# A nanobody against PhnA

## The starting design

The starting design was a 113-residue nanobody directed at the alkylphosphonate utilization operon protein PhnA from Bacteroidota. It sat against several target loops and a short helical stretch, using CDR2, CDR3 and part of its framework face. All structures and binding outcomes here were predicted by computer, and none was measured.

Target sequence: MTQTPKCIKCQSSVTYFDGSLFHCTECFHEWTQEDMEAAEKFDKVVDSNGNELFDGDDVTVIKDLKVKGSSMVVKRGTRARGIRLSSDDPTHVQAKVDGQTIYLKTEFLKK

Starting nanobody: EVQLVESGGGVVQPGGSLRLSCVASRIDISDSSMAWYRQTPGNQRDWLATIATDGFTDYADSVKGRFTVSRDNAKNTVYLQMNSLRPEDTALYYCRDLYRGYWGQGTLVTVSS

Modelled complex:
Amino acid sequence: MTQTPKCIKCQSSVTYFDGSLFHCTECFHEWTQEDMEAAEKFDKVVDSNGNELFDGDDVTVIKDLKVKGSSMVVKRGTRARGIRLSSDDPTHVQAKVDGQTIYLKTEFLKK
Amino acid sequence: EVQLVESGGGVVQPGGSLRLSCVASRIDISDSSMAWYRQTPGNQRDWLATIATDGFTDYADSVKGRFTVSRDNAKNTVYLQMNSLRPEDTALYYCRDLYRGYWGQGTLVTVSS
Repeated sequence: MTQTPKCIKCQSSVTYFDGSLFHCTECFHEWTQEDMEAAEKFDKVVDSNGNELFDGDDVTVIKDLKVKGSSMVVKRGTRARGIRLSSDDPTHVQAKVDGQTIYLKTEFLKK
Repeated sequence: EVQLVESGGGVVQPGGSLRLSCVASRIDISDSSMAWYRQTPGNQRDWLATIATDGFTDYADSVKGRFTVSRDNAKNTVYLQMNSLRPEDTALYYCRDLYRGYWGQGTLVTVSS
């Protein structure tokens, strides 16, 4: 029996392998084993330099960032200590700044 | 298959300029931060510059003021303008899609008199 992986584009489990490519029957995306390996690497959360981030890391904000739902601006150079990764979103981390819990985009952080 | 293809490398004299290009295929880079790295023999790849999804840029101190990263999302392309080149800039230059983790194959830059 051939075990087929979930679609790397839409996460559908209704997929098949035709001998050379994997196919999604829901979104019609086609991919290779190399594409799956690259997508697995993509599960890592990285900072602006591509360095991997982990829970508890300290990071520096590299540009002024407006905080959603607040008049607060996190200034360039601010240290955010003890970050928390999101289980669902590799592009954001949770941090406490000035007593507020906020979300910061990883592309604007430097470890 | 997904590819990032660098080009524009070559031999240039100290003080010269080169413009590198990185063309992506089978992915849309507009939703990812893109970065440039370089590697010399026997060493790890060194980060040089990143251009964020909104166009914000950041640079390693070693190249700040000399190198400029830019992007043209309509052409699915990232550029590295390298000015005031020095012999120590000789390296293999790679682009990377930071969100997806893909690397290009590299383009060689040699700065020599």

Residues are numbered sequentially along each chain, without an antibody numbering scheme.

CDR2 made the densest set of contacts. Binder T53 hydrogen bonded to target E107 through both backbone and side chain, while binder A52, D54 and F56 gathered around target F108. F56 also lay against target I62 and K63. Binder D54 and D58 formed salt bridges with target K63 and K110, respectively.

Nearby, binder T50 and Y37 hydrogen bonded to the backbone of target S48 and N49, respectively, and binder W47 rested on N49. From CDR1, binder S33 gave another hydrogen bond to target E107. In CDR3, binder Y99 lay against target F42 and T91, and binder Y102 against target A38. Binder E1 sat near the like charge of target E34.

Each round made one change to the template, meaning the best design up to that point.

## CDR3 and the CDR2 face

In round 1, G101->N in CDR3 was predicted to leave binding about the same. The glycine had no steady contact with the target, and the asparagine only grazed target K44. The pose shifted, with binder Y99 gaining a hydrogen bond and packing against target E107 while binder S33 lost its bond to that glutamate. These gains and losses may have offset each other. The starting design remained the template.

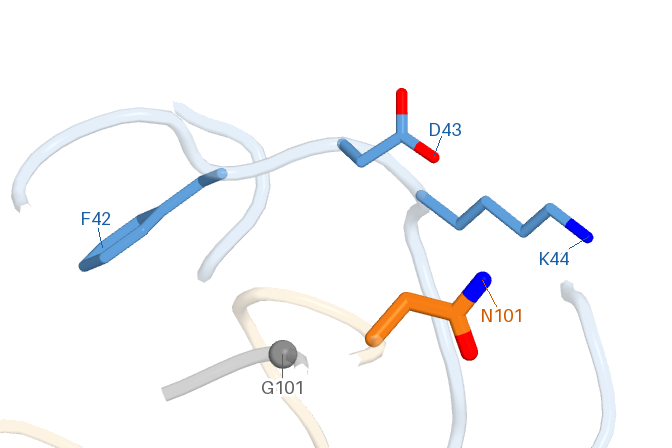
G101->N near target F42, D43 and K44, with the old side chain in gray, the new one in orange and target residues in blue. Only one of the repeated predictions is pictured each time, with dashes for its possible hydrogen bonds; the text goes by what most predictions agree on, which may be fewer bonds.

Round 2 tried R96->I, at the base of CDR3, and the variant was predicted to bind more weakly. The arginine had lightly touched target G50, whereas the shorter, branched isoleucine made no steady contact. The pose shifted, and the hydrogen bond from binder S33 to target E107 was lost. The arginine may have helped position the binder more than its faint contact suggested, and it was retained.

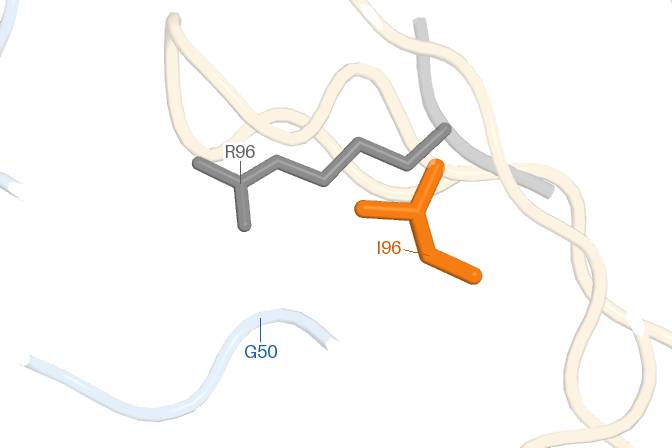
R96->I shown with target G50.

The predicted effect of F56->L in round 3 was negative. At this CDR2 position, leucine lay against the same target residues as phenylalanine had, I62, K63 and F108, so the contacts alone did not explain the result. A broad, flat ring plausibly covered the isoleucine, the lysine's carbon chain and the target's own ring better than a smaller branched side chain could. The template kept F56.

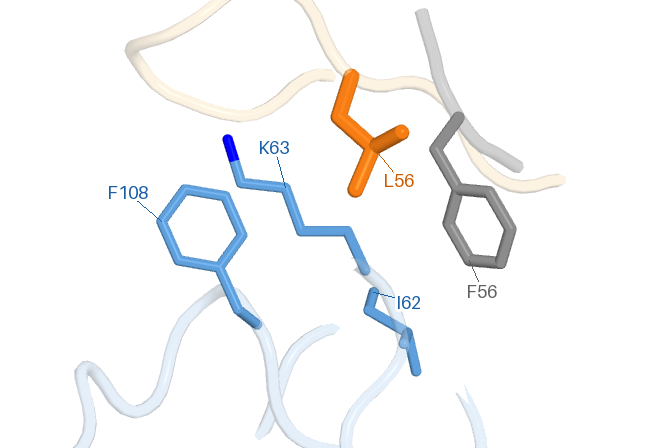
F56->L beside target I62, K63 and F108.

Round 4 made the change R96->N, which was predicted to diminish binding. The light touch on target G50 disappeared and the pose shifted again. Asparagine can donate hydrogen bonds, but it is neutral and much shorter than arginine, so polarity alone appeared insufficient here. The change was dropped.

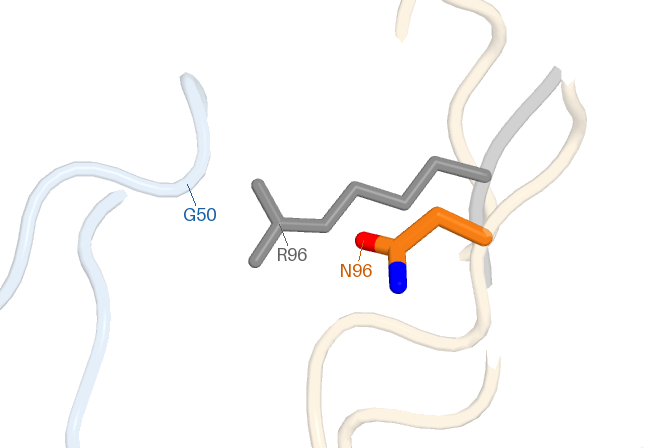
R96->N shown with target G50.

In round 5, T50->N in CDR2 was predicted to be harmful. Threonine had hydrogen bonded to the backbone of target S48, while asparagine merely brushed target S48 and E107. The bond from binder S33 to E107 also went. A backbone partner offers little freedom to adjust, and the amide probably could not take up the position of the threonine hydroxyl. T50 stayed.

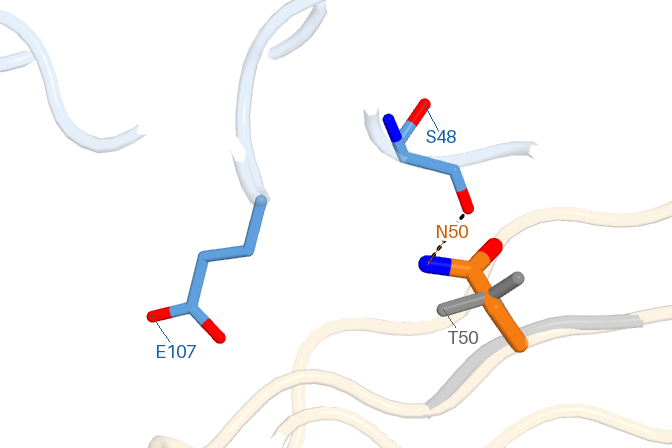
T50->N near target S48 and E107, with the old binder laid onto the new pose.

Round 6 introduced A52->L, also in CDR2, and the variant was predicted to bind far more weakly. Alanine had rested against target F108. With leucine, the complex could not be modelled with confidence, leaving no new contacts to interpret. The likely reason was crowding, since a space suited to a methyl group may not admit three more carbons. The template kept its alanine.

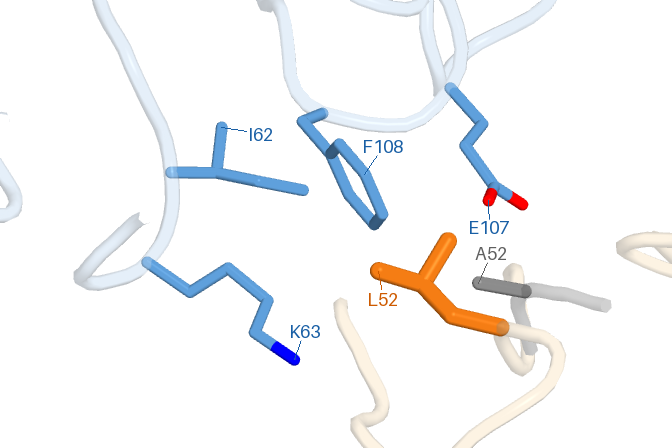
A52->L with target I62, K63, E107 and F108.

R96->Y, in round 7, had a negative predicted effect. The slight contact with target G50 was lost, and tyrosine found no steady partner in its place. Although large and able to hydrogen bond, the ring lacks arginine's flexibility and charge, which suggested that bulk was no substitute. It was not carried forward.

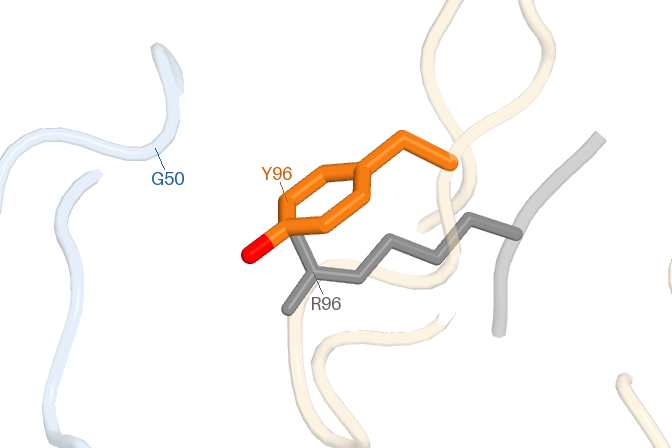
R96->Y shown with target G50.

Round 8 tested R96->T, and binding was predicted to weaken. The small threonine did not keep arginine's touch on target G50. Elsewhere, target E107 gained a hydrogen bond from binder Y99 and lost the one from binder S33. A similar exchange had been harmless in round 1, so removal of the arginine seemed the likelier cause. The template was still the starting design.

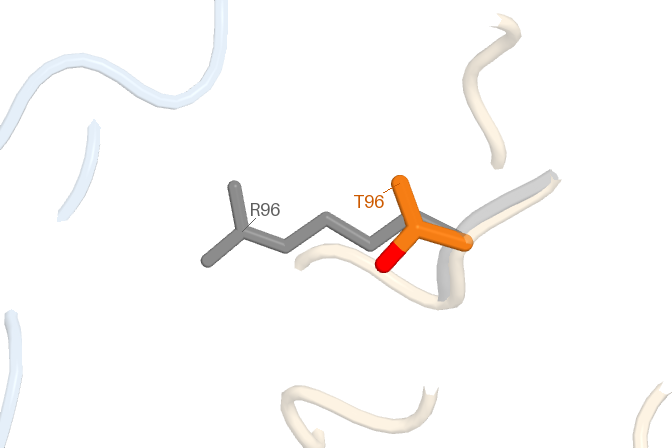
R96->T with the old binder laid onto the new pose and no target residue close enough to be drawn.

## Around target T91, E107 and F108

In round 9, Y99->R in CDR3 was predicted to boost binding. Tyrosine had lain against target F42 and T91, and arginine kept only the T91 contact. The gains came elsewhere: binder I27 settled against target A38, and binder R100 hydrogen bonded to the backbone of target A39 and leaned on target K41.

Replacing a rigid ring with a flexible chain may have let CDR1 and CDR3 sit closer to the target helix. The new arginine formed no salt bridge, so there was no direct sign that its charge was responsible. This variant became the template.

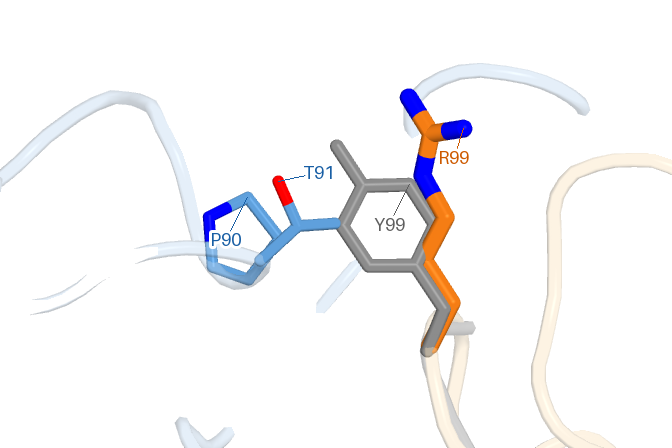
Y99->R near target P90 and T91, with the old binder laid onto the new pose.

Round 10 made the CDR1 change S33->R, which was predicted to be very harmful. Serine had hydrogen bonded to target E107, but the arginine variant had no reliable placement on the target. Although arginine and glutamate can form a salt bridge, they need room to do so. The long side chain probably did not fit between E107 and the target loop around S48. The change was discarded.

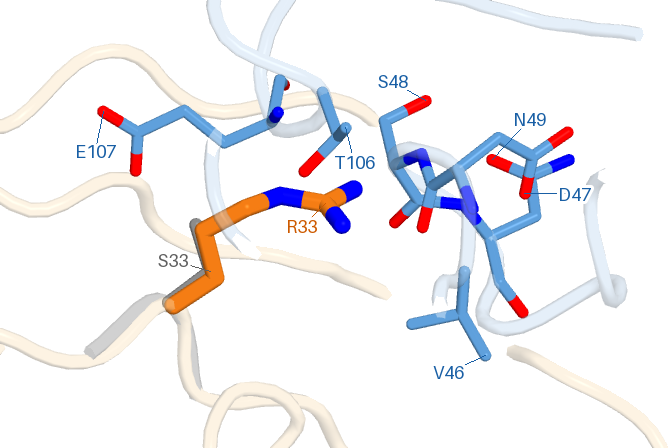
S33->R, with the variant laid onto the earlier design's pose, among target V46, D47, S48, N49, T106 and E107.

Round 11 made the change S33->A, and this variant was predicted to bind more tightly. Alanine gave up the hydrogen bond to target E107 and only just reached that residue, while binder L98 gained packing against target S48.

A hydrogen bond must repay the cost of taking its partners out of water, and this one, which had vanished in several earlier variants, may have contributed little. Together with round 10, the result suggested that small size mattered more than polarity at this position. The template now carried A33 and R99.

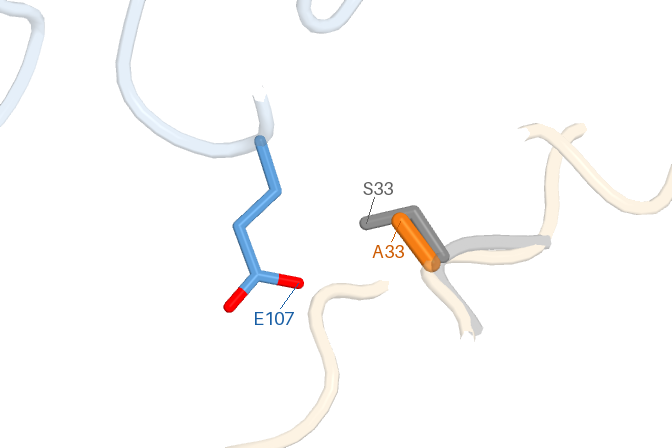
S33->A beside target E107.

In round 12, F56->M was predicted to diminish binding. Methionine kept the contacts with target I62, K63 and F108, but binder L98 lost its packing against target S48. Both leucine and methionine had now reached the same partners as phenylalanine and fared worse. The patch therefore seemed to favor the area and rigidity of an aromatic ring over hydrophobicity alone. F56 was retained.

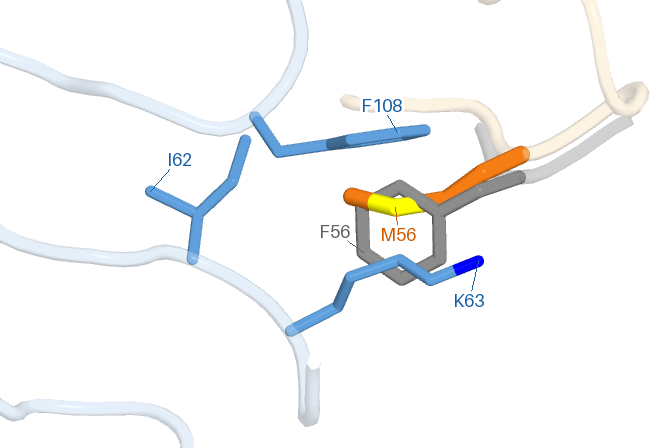
F56->M beside target I62, K63 and F108.

Round 13 tried T53->Y in CDR2, with a negative predicted effect. Tyrosine preserved the backbone hydrogen bond to target E107 and spread across target K105, E107 and F108, and binder A33 also came to rest on E107. However, the side-chain hydrogen bond from threonine to E107 was gone. The wider contact apparently did not compensate, suggesting that this hydroxyl was more useful than the one at binder position 33. The template kept T53.

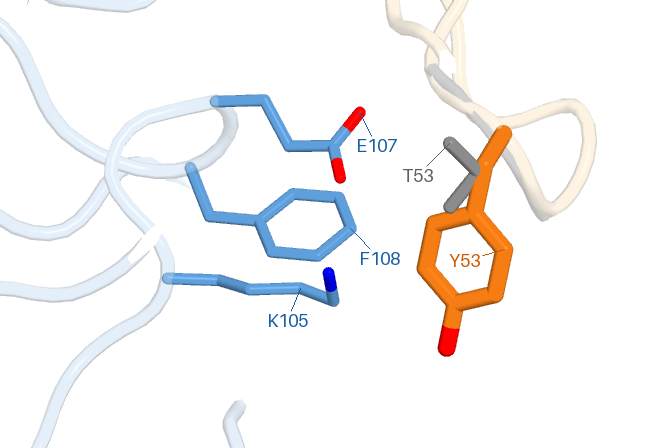
T53->Y with target K105, E107 and F108.

## CDR1 and CDR3 beside the target helix and neighboring loops

The change in round 14, R99->Y, restored the starting residue alongside A33 and was predicted to be harmful. Where arginine had touched only target T91, tyrosine lay against target F42, T91 and E107 and hydrogen bonded to E107. Yet binder I27 lost its packing on target A38, as did binder R100 on target A39.

This mirrored round 9. With either serine or alanine at binder position 33, tyrosine made more contacts of its own while other residues made fewer with the helix. That supported the inference that position 99 acted through the seating of the surrounding loops. R99 stayed.

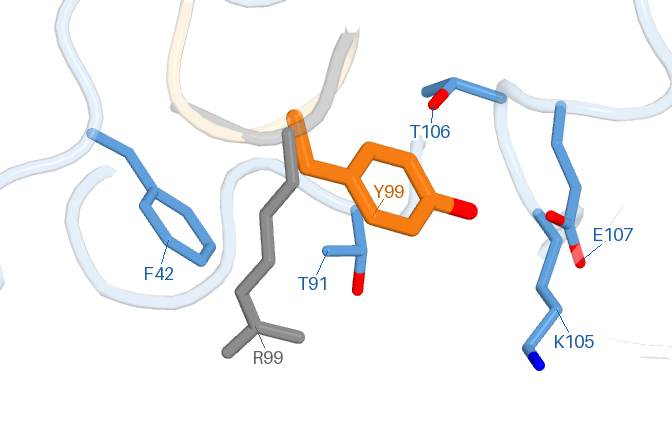
R99->Y near target F42, T91, K105, T106 and E107, with the old binder laid onto the new pose.

Round 15 applied G101->N to the current template, and the predicted effect was neutral. In place of a glycine with no steady contact, asparagine lay against target K44 and hydrogen bonded to its backbone. The pose shifted, bringing binder V2 onto target A39 and binder R26 onto target I8.

At the same time, binder R96 came near the like charge of target K44, and binder I27 and R100 lost their packing on target A38 and A39. The new contacts seemed to be traded for old ones with no net benefit, and the template kept G101.

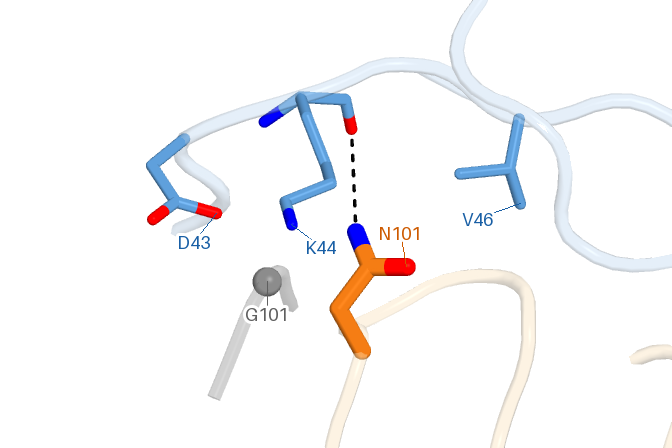
G101->N with target D43, K44 and V46.

In round 16, D28->Q in CDR1 was predicted to be harmless, though it brought no clear gain. Aspartate had only skimmed target K9, and the longer glutamine rested against it. The added packing may have been balanced by the loss of a negative charge near a lysine, or this edge of the interface may simply have mattered little. The change was not kept.

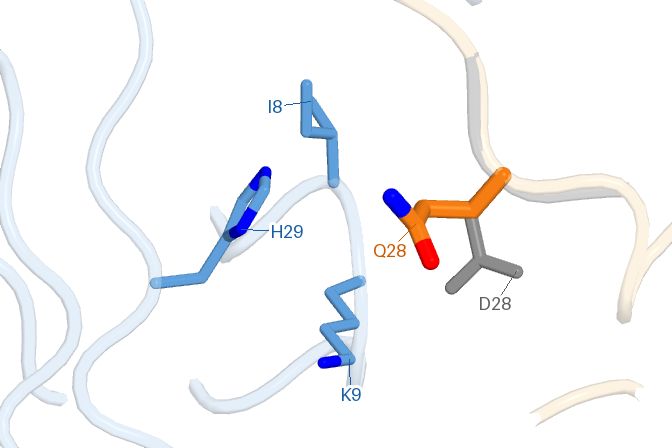
D28->Q near target I8, K9 and H29.

Round 17 tested R96->Q, which was predicted to diminish binding sharply. In this template, arginine hydrogen bonded to the backbone of target G50, which glutamine scarcely reached. The losses extended to the target helix: the salt bridge from binder R26 to target D35, the packing of binder I27 on target A38, and the hydrogen bond from binder R100 to the backbone of target A39. Arginine's long reach may have anchored the base of CDR3 and so held both loops in place. The template was left unchanged.

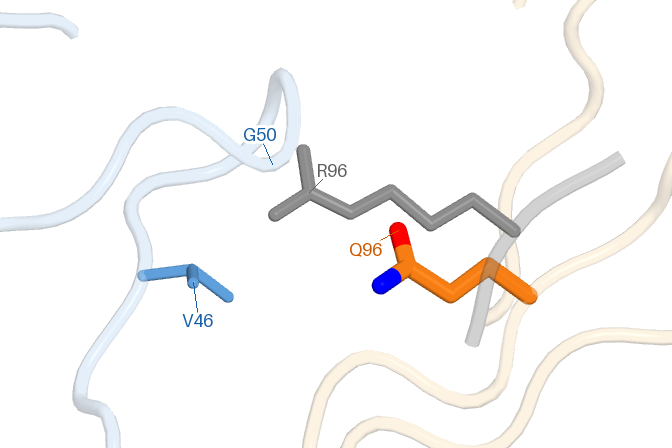
R96->Q with target V46 and G50.

## The final interface

The best design was the template from round 11, carrying Y99->R and S33->A. It was predicted to bind far more tightly than the starting design, and its interface was modelled with confidence.

Final nanobody: EVQLVESGGGVVQPGGSLRLSCVASRIDISDSAMAWYRQTPGNQRDWLATIATDGFTDYADSVKGRFTVSRDNAKNTVYLQMNSLRPEDTALYYCRDLRRGYWGQGTLVTVSS

The original CDR2 and framework contacts were preserved, while CDR1 and CDR3 engaged the target helix more fully. Binder R26 paired with target D35, binder I27 lay on target A38, and binder R100 and Y102 hydrogen bonded to the backbone of target A39 and A38, respectively. Binder L98 rested on target V46 and S48, and binder R96 bonded to the backbone of target G50.

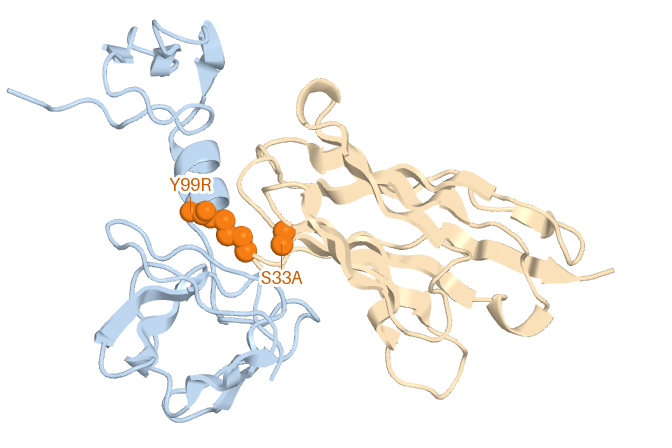
The whole final complex, with the target in pale blue, the binder in pale orange and the side chains from S33->A and Y99->R as orange spheres.

## What this target wants from a binder

The predictions favored a closely fitted CDR2: an aromatic ring at binder position 56 over target I62, K63 and F108, a small alanine at 52, and threonines at 50 and 53 to bond with the target S48 backbone and with E107. The salt bridges of binder D54 and D58 and the framework contacts of Y37 and W47 were present in both the starting and final designs, but those positions were never varied.

In the other binder loops, the predictions favored alanine at 33, arginine over tyrosine at 99, and arginine at 96 over every alternative tried. Positions 28 and 101 tolerated the amides placed there without benefit. The changes to avoid were added bulk at 33 or 52, loss of the ring at 56, replacement of either threonine, and removal of R96. Extra contacts at a single residue were not enough to improve predicted binding when they came with the loss of a well-placed hydrogen bond or of packing along the target helix.